# Substitutions in a nanobody designed against a deazaflavin-dependent oxidoreductase

The target is a nitroreductase family deazaflavin-dependent oxidoreductase from the Terrabacteria group.

Target sequence: MAQIPDDLAAANRKLIGEFRAAGRSLPGRPLLLLTTTGARTGTARTTPMMYVRLDDRLLVIASAAGSPRHPDWYHNLVANPDVTVEVDGEEYRATARPADDRDALFARIEERYPFFTDHQAGVDRRIPVVELIRA

Starting nanobody, numbered sequentially along the chain: EVQLQESGGGLVQAGGSLRLSCAASGSISRFASMGWYRQAPGKQREVVAVITSRGRTKYVDSVKGRFTISRDNAKNTVYLQMNSLKPEDTAVYYCNVMDEWPPFLTEWGKGTLVTVSS

This is the structural model for those sequences.
Amino acid sequence: MAQIPDDLAAANRKLIGEFRAAGRSLPGRPLLLLTTTGARTGTARTTPMMYVRLDDRLLVIASAAGSPRHPDWYHNLVANPDVTVEVDGEEYRATARPADDRDALFARIEERYPFFTDHQAGVDRRIPVVELIRA
Amino acid sequence: EVQLQESGGGLVQAGGSLRLSCAASGSISRFASMGWYRQAPGKQREVVAVITSRGRTKYVDSVKGRFTISRDNAKNTVYLQMNSLKPEDTAVYYCNVMDEWPPFLTEWGKGTLVTVSS
């Protein structure tokens, strides 16, 4: 069972700062920042994560490093799909949509990033794939 | 920080075998995948084989049945056994580690040259 340690939060804050200082793109790292509205608190929550582009769709994977529960940002975007995306030198509003074709997308994602296969095999939940659609 | 050290490349006759090794120094997560990629002159780097931390493997079609990827998790080392080598396998072979966390980590070795002569 995976846990998110306290040093993970500090590492994420540092990465957010580096990403923004670099002009919202880190060469060779497919990273974005996703800002959601906290489902319980109503406050903005910014999370750095990898993305995958398939067929012009911008996708994020709610794996949380193969943890047994959906990450908070997934719960947040289900509750409020209006999000902010920082990616490829831009910042824009988007609608977050859990993908209806999740299995087909996940199979293609696993081909590129095989560690997701181990993540999925290690949990009972079906790891969501979320599409980010520019508003 | 992770650093990758490849070894085992060299010159071999067609039909021969080589075994590549790559040791990772530093901390990698228990979910990290490791792999081998290759780049021939004038071509893009292509995947050769990948192995997950739980031992699942994938191979490019052109090497299936000839190459075997394996790993030793205790040593953070990945291996590529290359049998029945062909001149078209000539390339610089790169070790890779990929990890979703911290989002997203990929590190590459400096490469080891494999030359397959006729």

All structures and binding effects here are computed estimates that only experiments could confirm.

Trial 1. Glutamine goes in place of Thr106, a CDR3 residue that just grazes the target's Gly28. The substitution is predicted to strengthen binding, and this design becomes the incumbent. Gln106 makes no consistent contact with the target, so the contacts do not explain the gain.

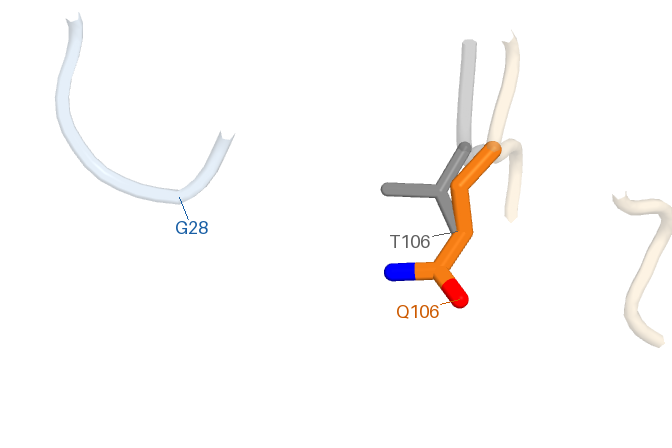
Glutamine in place of Thr106 near the target's Gly28, with the old side chain gray, the new one orange and the target's residues blue. Throughout, dashed lines are the polar contacts of just the one model drawn; only those that persist from model to model count as bonds in the text.

Trial 2. In CDR2, isoleucine goes in place of Arg56, which lies against the target's Thr117. Computed binding stays about level, and the incumbent stands. Ile56 rests on the same threonine, which suggests that a branched hydrocarbon can serve here as well as the aliphatic stem of arginine.

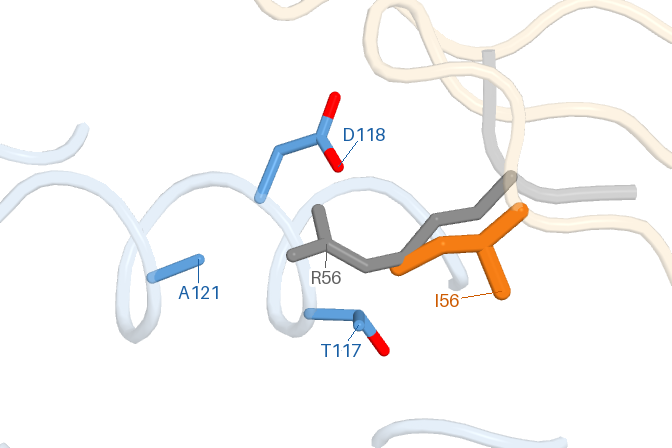
Isoleucine in place of Arg56, with the target's Thr117, Asp118 and Ala121.

Trial 3. Next comes alanine in place of Val50, a CDR2 residue seated on the target's Pro114. The predicted effect is neutral, so valine stays. The shorter Ala50 only just reaches the proline ring, and close packing from this position apparently contributes little.

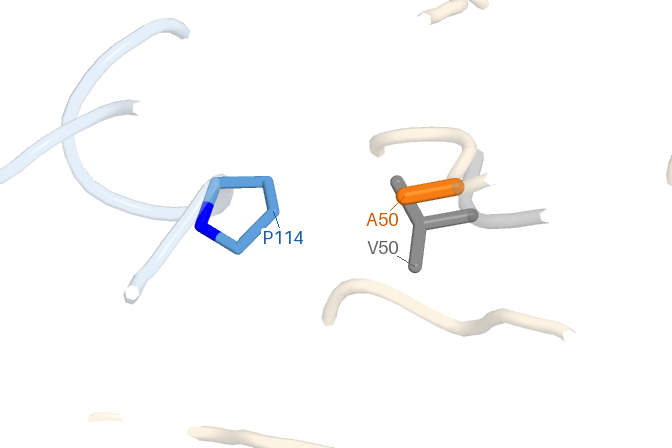
Alanine in place of Val50, beside the target's Pro114.

Trial 4. Glycine goes in place of Asp99 in CDR3, where the aspartate brushes the target's Phe115. This is expected neither to help nor to hurt, and it is not kept. Gly99 retains the same faint contact. Removing a charge and freeing the backbone could both matter in a loop, but this side chain seems to do little for the interface.

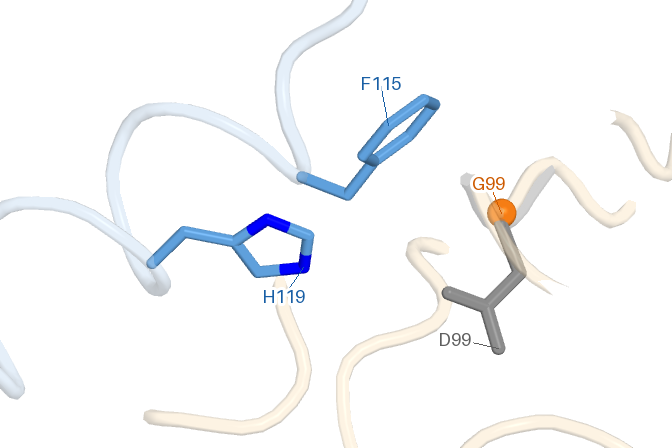
Glycine in place of Asp99, with the target's Phe115 and His119.

Trial 5. Leucine goes in place of Val50, the CDR2 residue on the target's Pro114. Computed binding hardly moves, and the incumbent remains. Leu50 also sits on the proline, so the extra carbon appears to fit without finding a new partner.

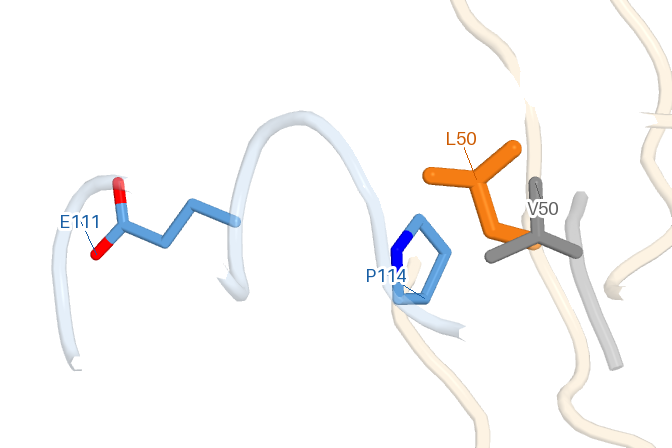
Leucine in place of Val50, with the target's Glu111 and Pro114.

Trial 6. Isoleucine in place of Val50 puts another aliphatic shape in the spot facing the target's Pro114. No real change in binding is predicted, and valine is retained. Ile50 preserves the contact. With alanine, valine, leucine and isoleucine all performing alike, this looks like a forgiving surface with no tight pocket to fill.

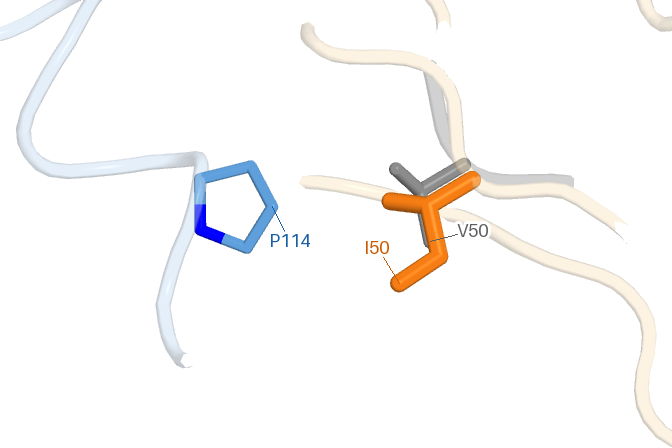
Isoleucine in place of Val50, next to the target's Pro114.

Trial 7. In CDR3, isoleucine goes in place of Trp101, whose indole leans on the target's Leu8. The substitution is predicted to stabilize the complex, giving a new incumbent. Ile101 lies against the target's Ala65, and the nanobody shifts its position. Its Thr52 gains contact with the target's Phe115, its Lys58 with Pro114 and its Met98 with Met50. In exchange, the nanobody's Ser53 loses its hydrogen bonds to the target's Asp118, and Thr52 gives up its packing against that aspartate while still hydrogen bonding to it. The smaller side chain may let the nanobody settle better onto the nonpolar patch around the target's Pro114 and Phe115.

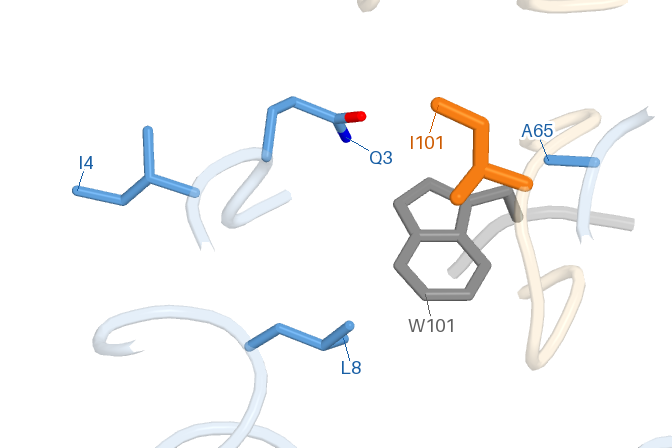
Isoleucine in place of Trp101, with the target's Gln3, Ile4, Leu8 and Ala65.

Trial 8. Histidine goes in place of Thr52, a CDR2 residue that fits against the target's Pro114 and Phe115 and hydrogen bonds to its Asp118. Computed binding goes down sharply, and threonine stays. The variant cannot be placed reliably on the target, so its contacts are unknown. Threonine offers a methyl for nonpolar neighbors and a hydroxyl for the carboxylate within a very small volume, and an imidazole is probably too large to do both jobs here.

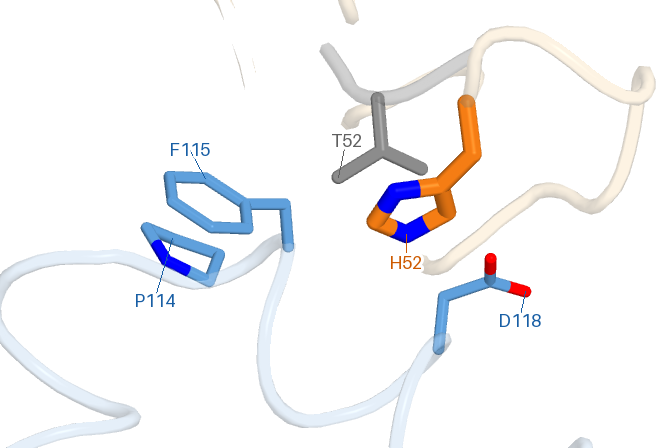
Histidine in place of Thr52, with the target's Pro114, Phe115 and Asp118.

Trial 9. This trial combines tryptophan in place of Arg56, leucine in place of Met98 and tyrosine in place of Leu105. In the incumbent, Arg56 of CDR2 touches the target's Thr117 and forms a salt bridge with its Asp118. In CDR3, Met98 contacts the target's Met50, Tyr113 and Phe115, while Leu105 grazes its Leu15. The predicted effect is negative, and the set is dropped. Trp56 covers the target's Thr117 and Asp118 without the salt bridge, Leu98 keeps the aromatic partners but loses the methionine, and Tyr105 brushes the target's Arg29. As the nanobody shifts, its Phe104 gains the target's Leu31 and Met49, and its Thr52 trades packing on Pro114 for packing on Asp118. Its Arg54 loses contact with that aspartate, and its Lys58 loses a salt bridge to the target's Glu111. Poorer charge pairing along CDR2 is a plausible cause, but no single substitution can be blamed.

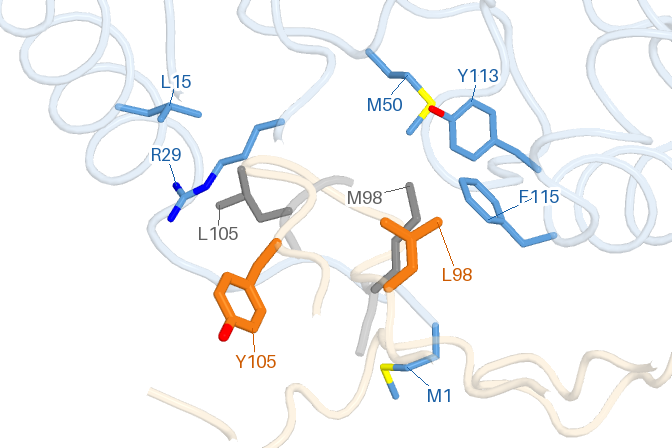
Leucine in place of Met98 and tyrosine in place of Leu105, with target residues including Leu15, Arg29, Met50, Tyr113 and Phe115.

Trial 10. Valine goes in place of Pro103, which sits in CDR3 against the target's Leu15, Leu31 and Met49. The change is predicted to weaken binding, so proline stays. Val103 only skims the target's Asn12, Leu15, Arg29 and Leu31. Nearby, the nanobody's Glu100 loses a backbone hydrogen bond with the target's His119, and its Phe104 loses contact with Phe116. Since valine is similar in size and also nonpolar, the proline ring probably matters because it restrains the backbone and holds the loop in shape.

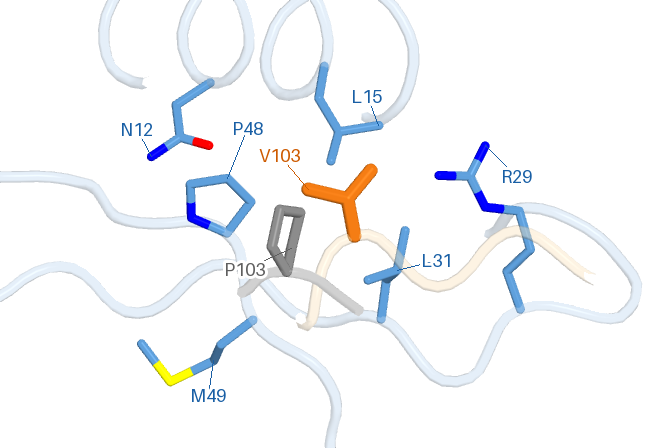
Valine in place of Pro103, with the target's Asn12, Leu15, Arg29, Leu31, Pro48 and Met49.

Trial 11. In CDR2, tyrosine goes in place of Arg54, which rests on the target's Asp118. This is expected to hurt, and the incumbent holds. Tyr54 still lies against the aspartate, but the nanobody's Glu100 now comes close to that same negative charge. Arginine may be useful for offsetting the local acidity, which a neutral ring cannot do.

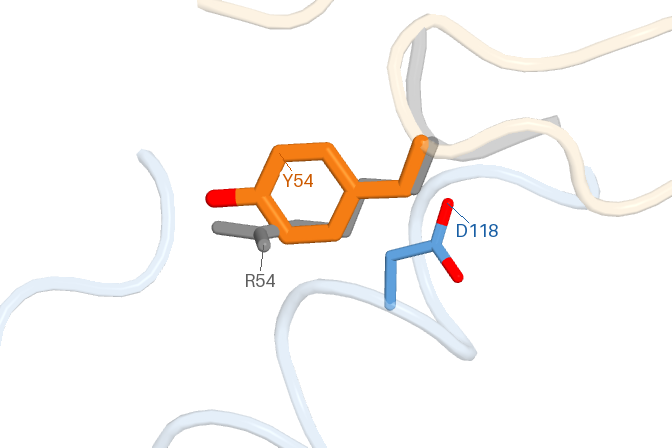
Tyrosine in place of Arg54, beside the target's Asp118.

Trial 12. Here lysine goes in place of both Arg54 and Arg56, and leucine in place of Ile101. The arginines contact the target's Asp118, Arg56 through a salt bridge while also touching Thr117, and Ile101 lies on the target's Ala65. Computed binding is essentially unchanged, and none of these is carried forward. Lys54 stays on the aspartate, Lys56 keeps the threonine but loses the salt bridge, and Leu101 meets the alanine only lightly. Unless opposing effects cancel, that salt bridge is dispensable, and the result fits the idea that positive charge at position 54 matters more than arginine itself.

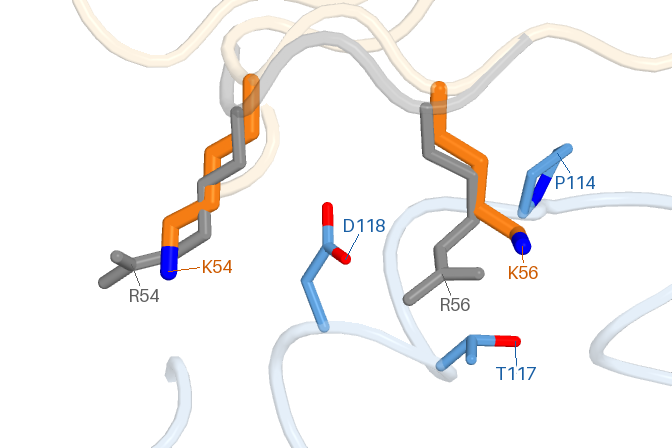
Lysine in place of Arg54 and of Arg56, with the target's Pro114, Thr117 and Asp118.

Trial 13. CDR3 receives leucine in place of Met98, lysine in place of Pro102 and threonine in place of Leu105. Met98 touches the target's Met50, Tyr113 and Phe115, Pro102 lies on its Ala64 and Ala65, and Leu105 grazes its Leu15. Computed binding goes up, and this variant takes over as the incumbent. Leu98 keeps the aromatic partners, Lys102 brushes the target's Leu8, Ala11 and Asn12, and Thr105 has no lasting contact. The pose changes as well. The nanobody's Pro103 leaves the target's Leu15 for Met50 and Phe115, its Phe104 leaves Phe115 for Leu15, and its Glu100 loses the backbone hydrogen bond with His119. This repacking of the loop may account for the gain, but the credit cannot be divided, and Leu98 also belonged to the unfavorable set in trial 9.

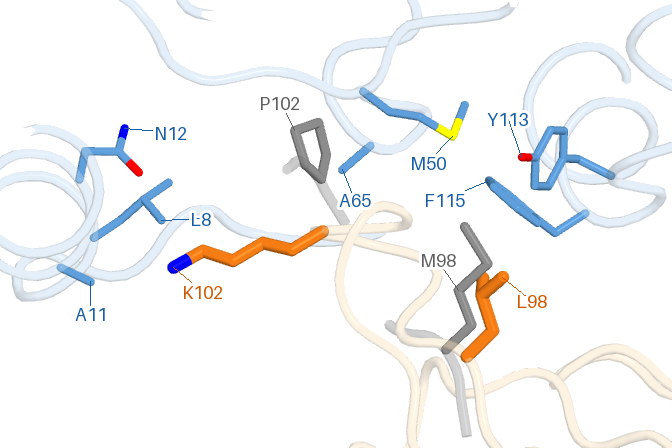
Leucine in place of Met98 and lysine in place of Pro102, with the target's Leu8, Ala11, Asn12, Met50, Ala65, Tyr113 and Phe115.

Trial 14. Leucine goes in place of Pro103, now nestled against the target's Met50 and Phe115. The substitution is predicted to destabilize the complex severely and is discarded. Leu103 keeps both partners and even adds the target's Phe116, so lost contacts do not explain the drop. As with valine, the likelier cost is giving up proline's hold on the loop backbone.

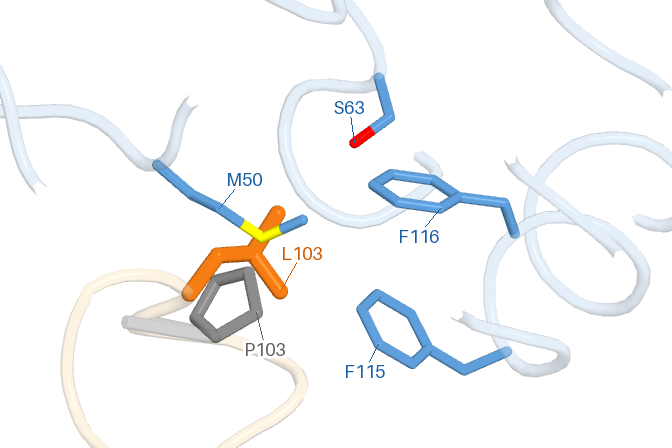
Leucine in place of Pro103, with the target's Met50, Ser63, Phe115 and Phe116.

Trial 15. This trial puts lysine in place of Phe31 and proline in place of Ser33, both in CDR1, along with leucine in place of Val50. Phe31 and Ser33 lightly touch the target's Met1 and Phe115 respectively, and Val50 sits on its Pro114. The predicted effect is strongly negative, and the incumbent stays. No trustworthy binding geometry emerges for the variant. Leucine alone was neutral in trial 5, although on an earlier design, so suspicion falls on the CDR1 pair. Proline at position 33 could distort the backbone leading into the framework strand, but its effect is not isolated.

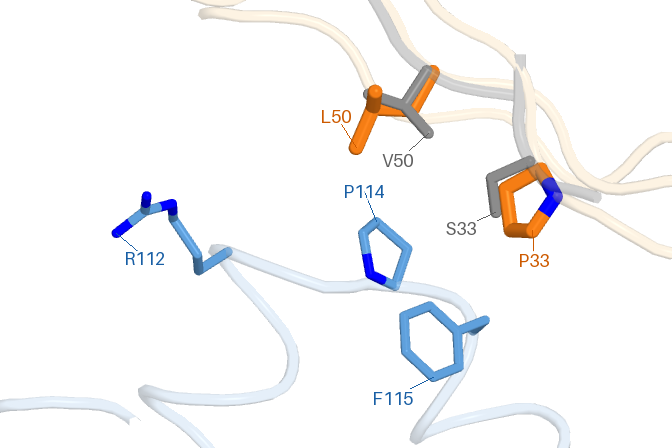
Leucine in place of Val50 and proline in place of Ser33, laid onto the earlier design's pose, with the target's Arg112, Pro114 and Phe115.

The best design overall comes from trial 13 and carries Leu98, Ile101, Lys102, Thr105 and Gln106, all in CDR3. It is predicted to bind much more strongly than the starting nanobody, with a confidently modelled interface.

Final sequence: EVQLQESGGGLVQAGGSLRLSCAASGSISRFASMGWYRQAPGKQREVVAVITSRGRTKYVDSVKGRFTISRDNAKNTVYLQMNSLKPEDTAVYYCNVLDEIKPFTQEWGKGTLVTVSS

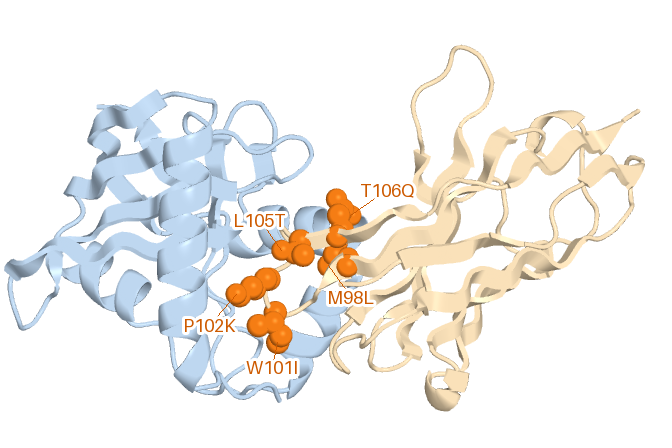
The whole final complex, with the target pale blue, the nanobody pale orange and the side chains that differ from the start as orange spheres.

The predictions favor a binder that covers the target's nonpolar surface with CDR3. The nanobody's Leu98 lies on the target's Tyr113 and Phe115, its Pro103 on Met50 and Phe115, and its Phe104, never varied here, across Leu15, Pro30, Leu31, Met49 and Met50. Proline is preferred at position 103, and a medium aliphatic residue is preferred to tryptophan at 101, beside the target's Ala65. Polar residues are accommodated at the peripheral positions 102, 105 and 106.

In CDR2, the predictions favor a compact hydrogen-bonding threonine at 52 and a positive residue at 54, both facing the target's Asp118. The nanobody's Lys58, also never varied, pairs with the target's Glu111. Position 50 accepts a range of aliphatic sizes, and position 56 seems less dependent on charge than 54. The changes to avoid are histidine at 52, tyrosine at 54, valine or leucine at 103, and the combinations tried in trials 9 and 15.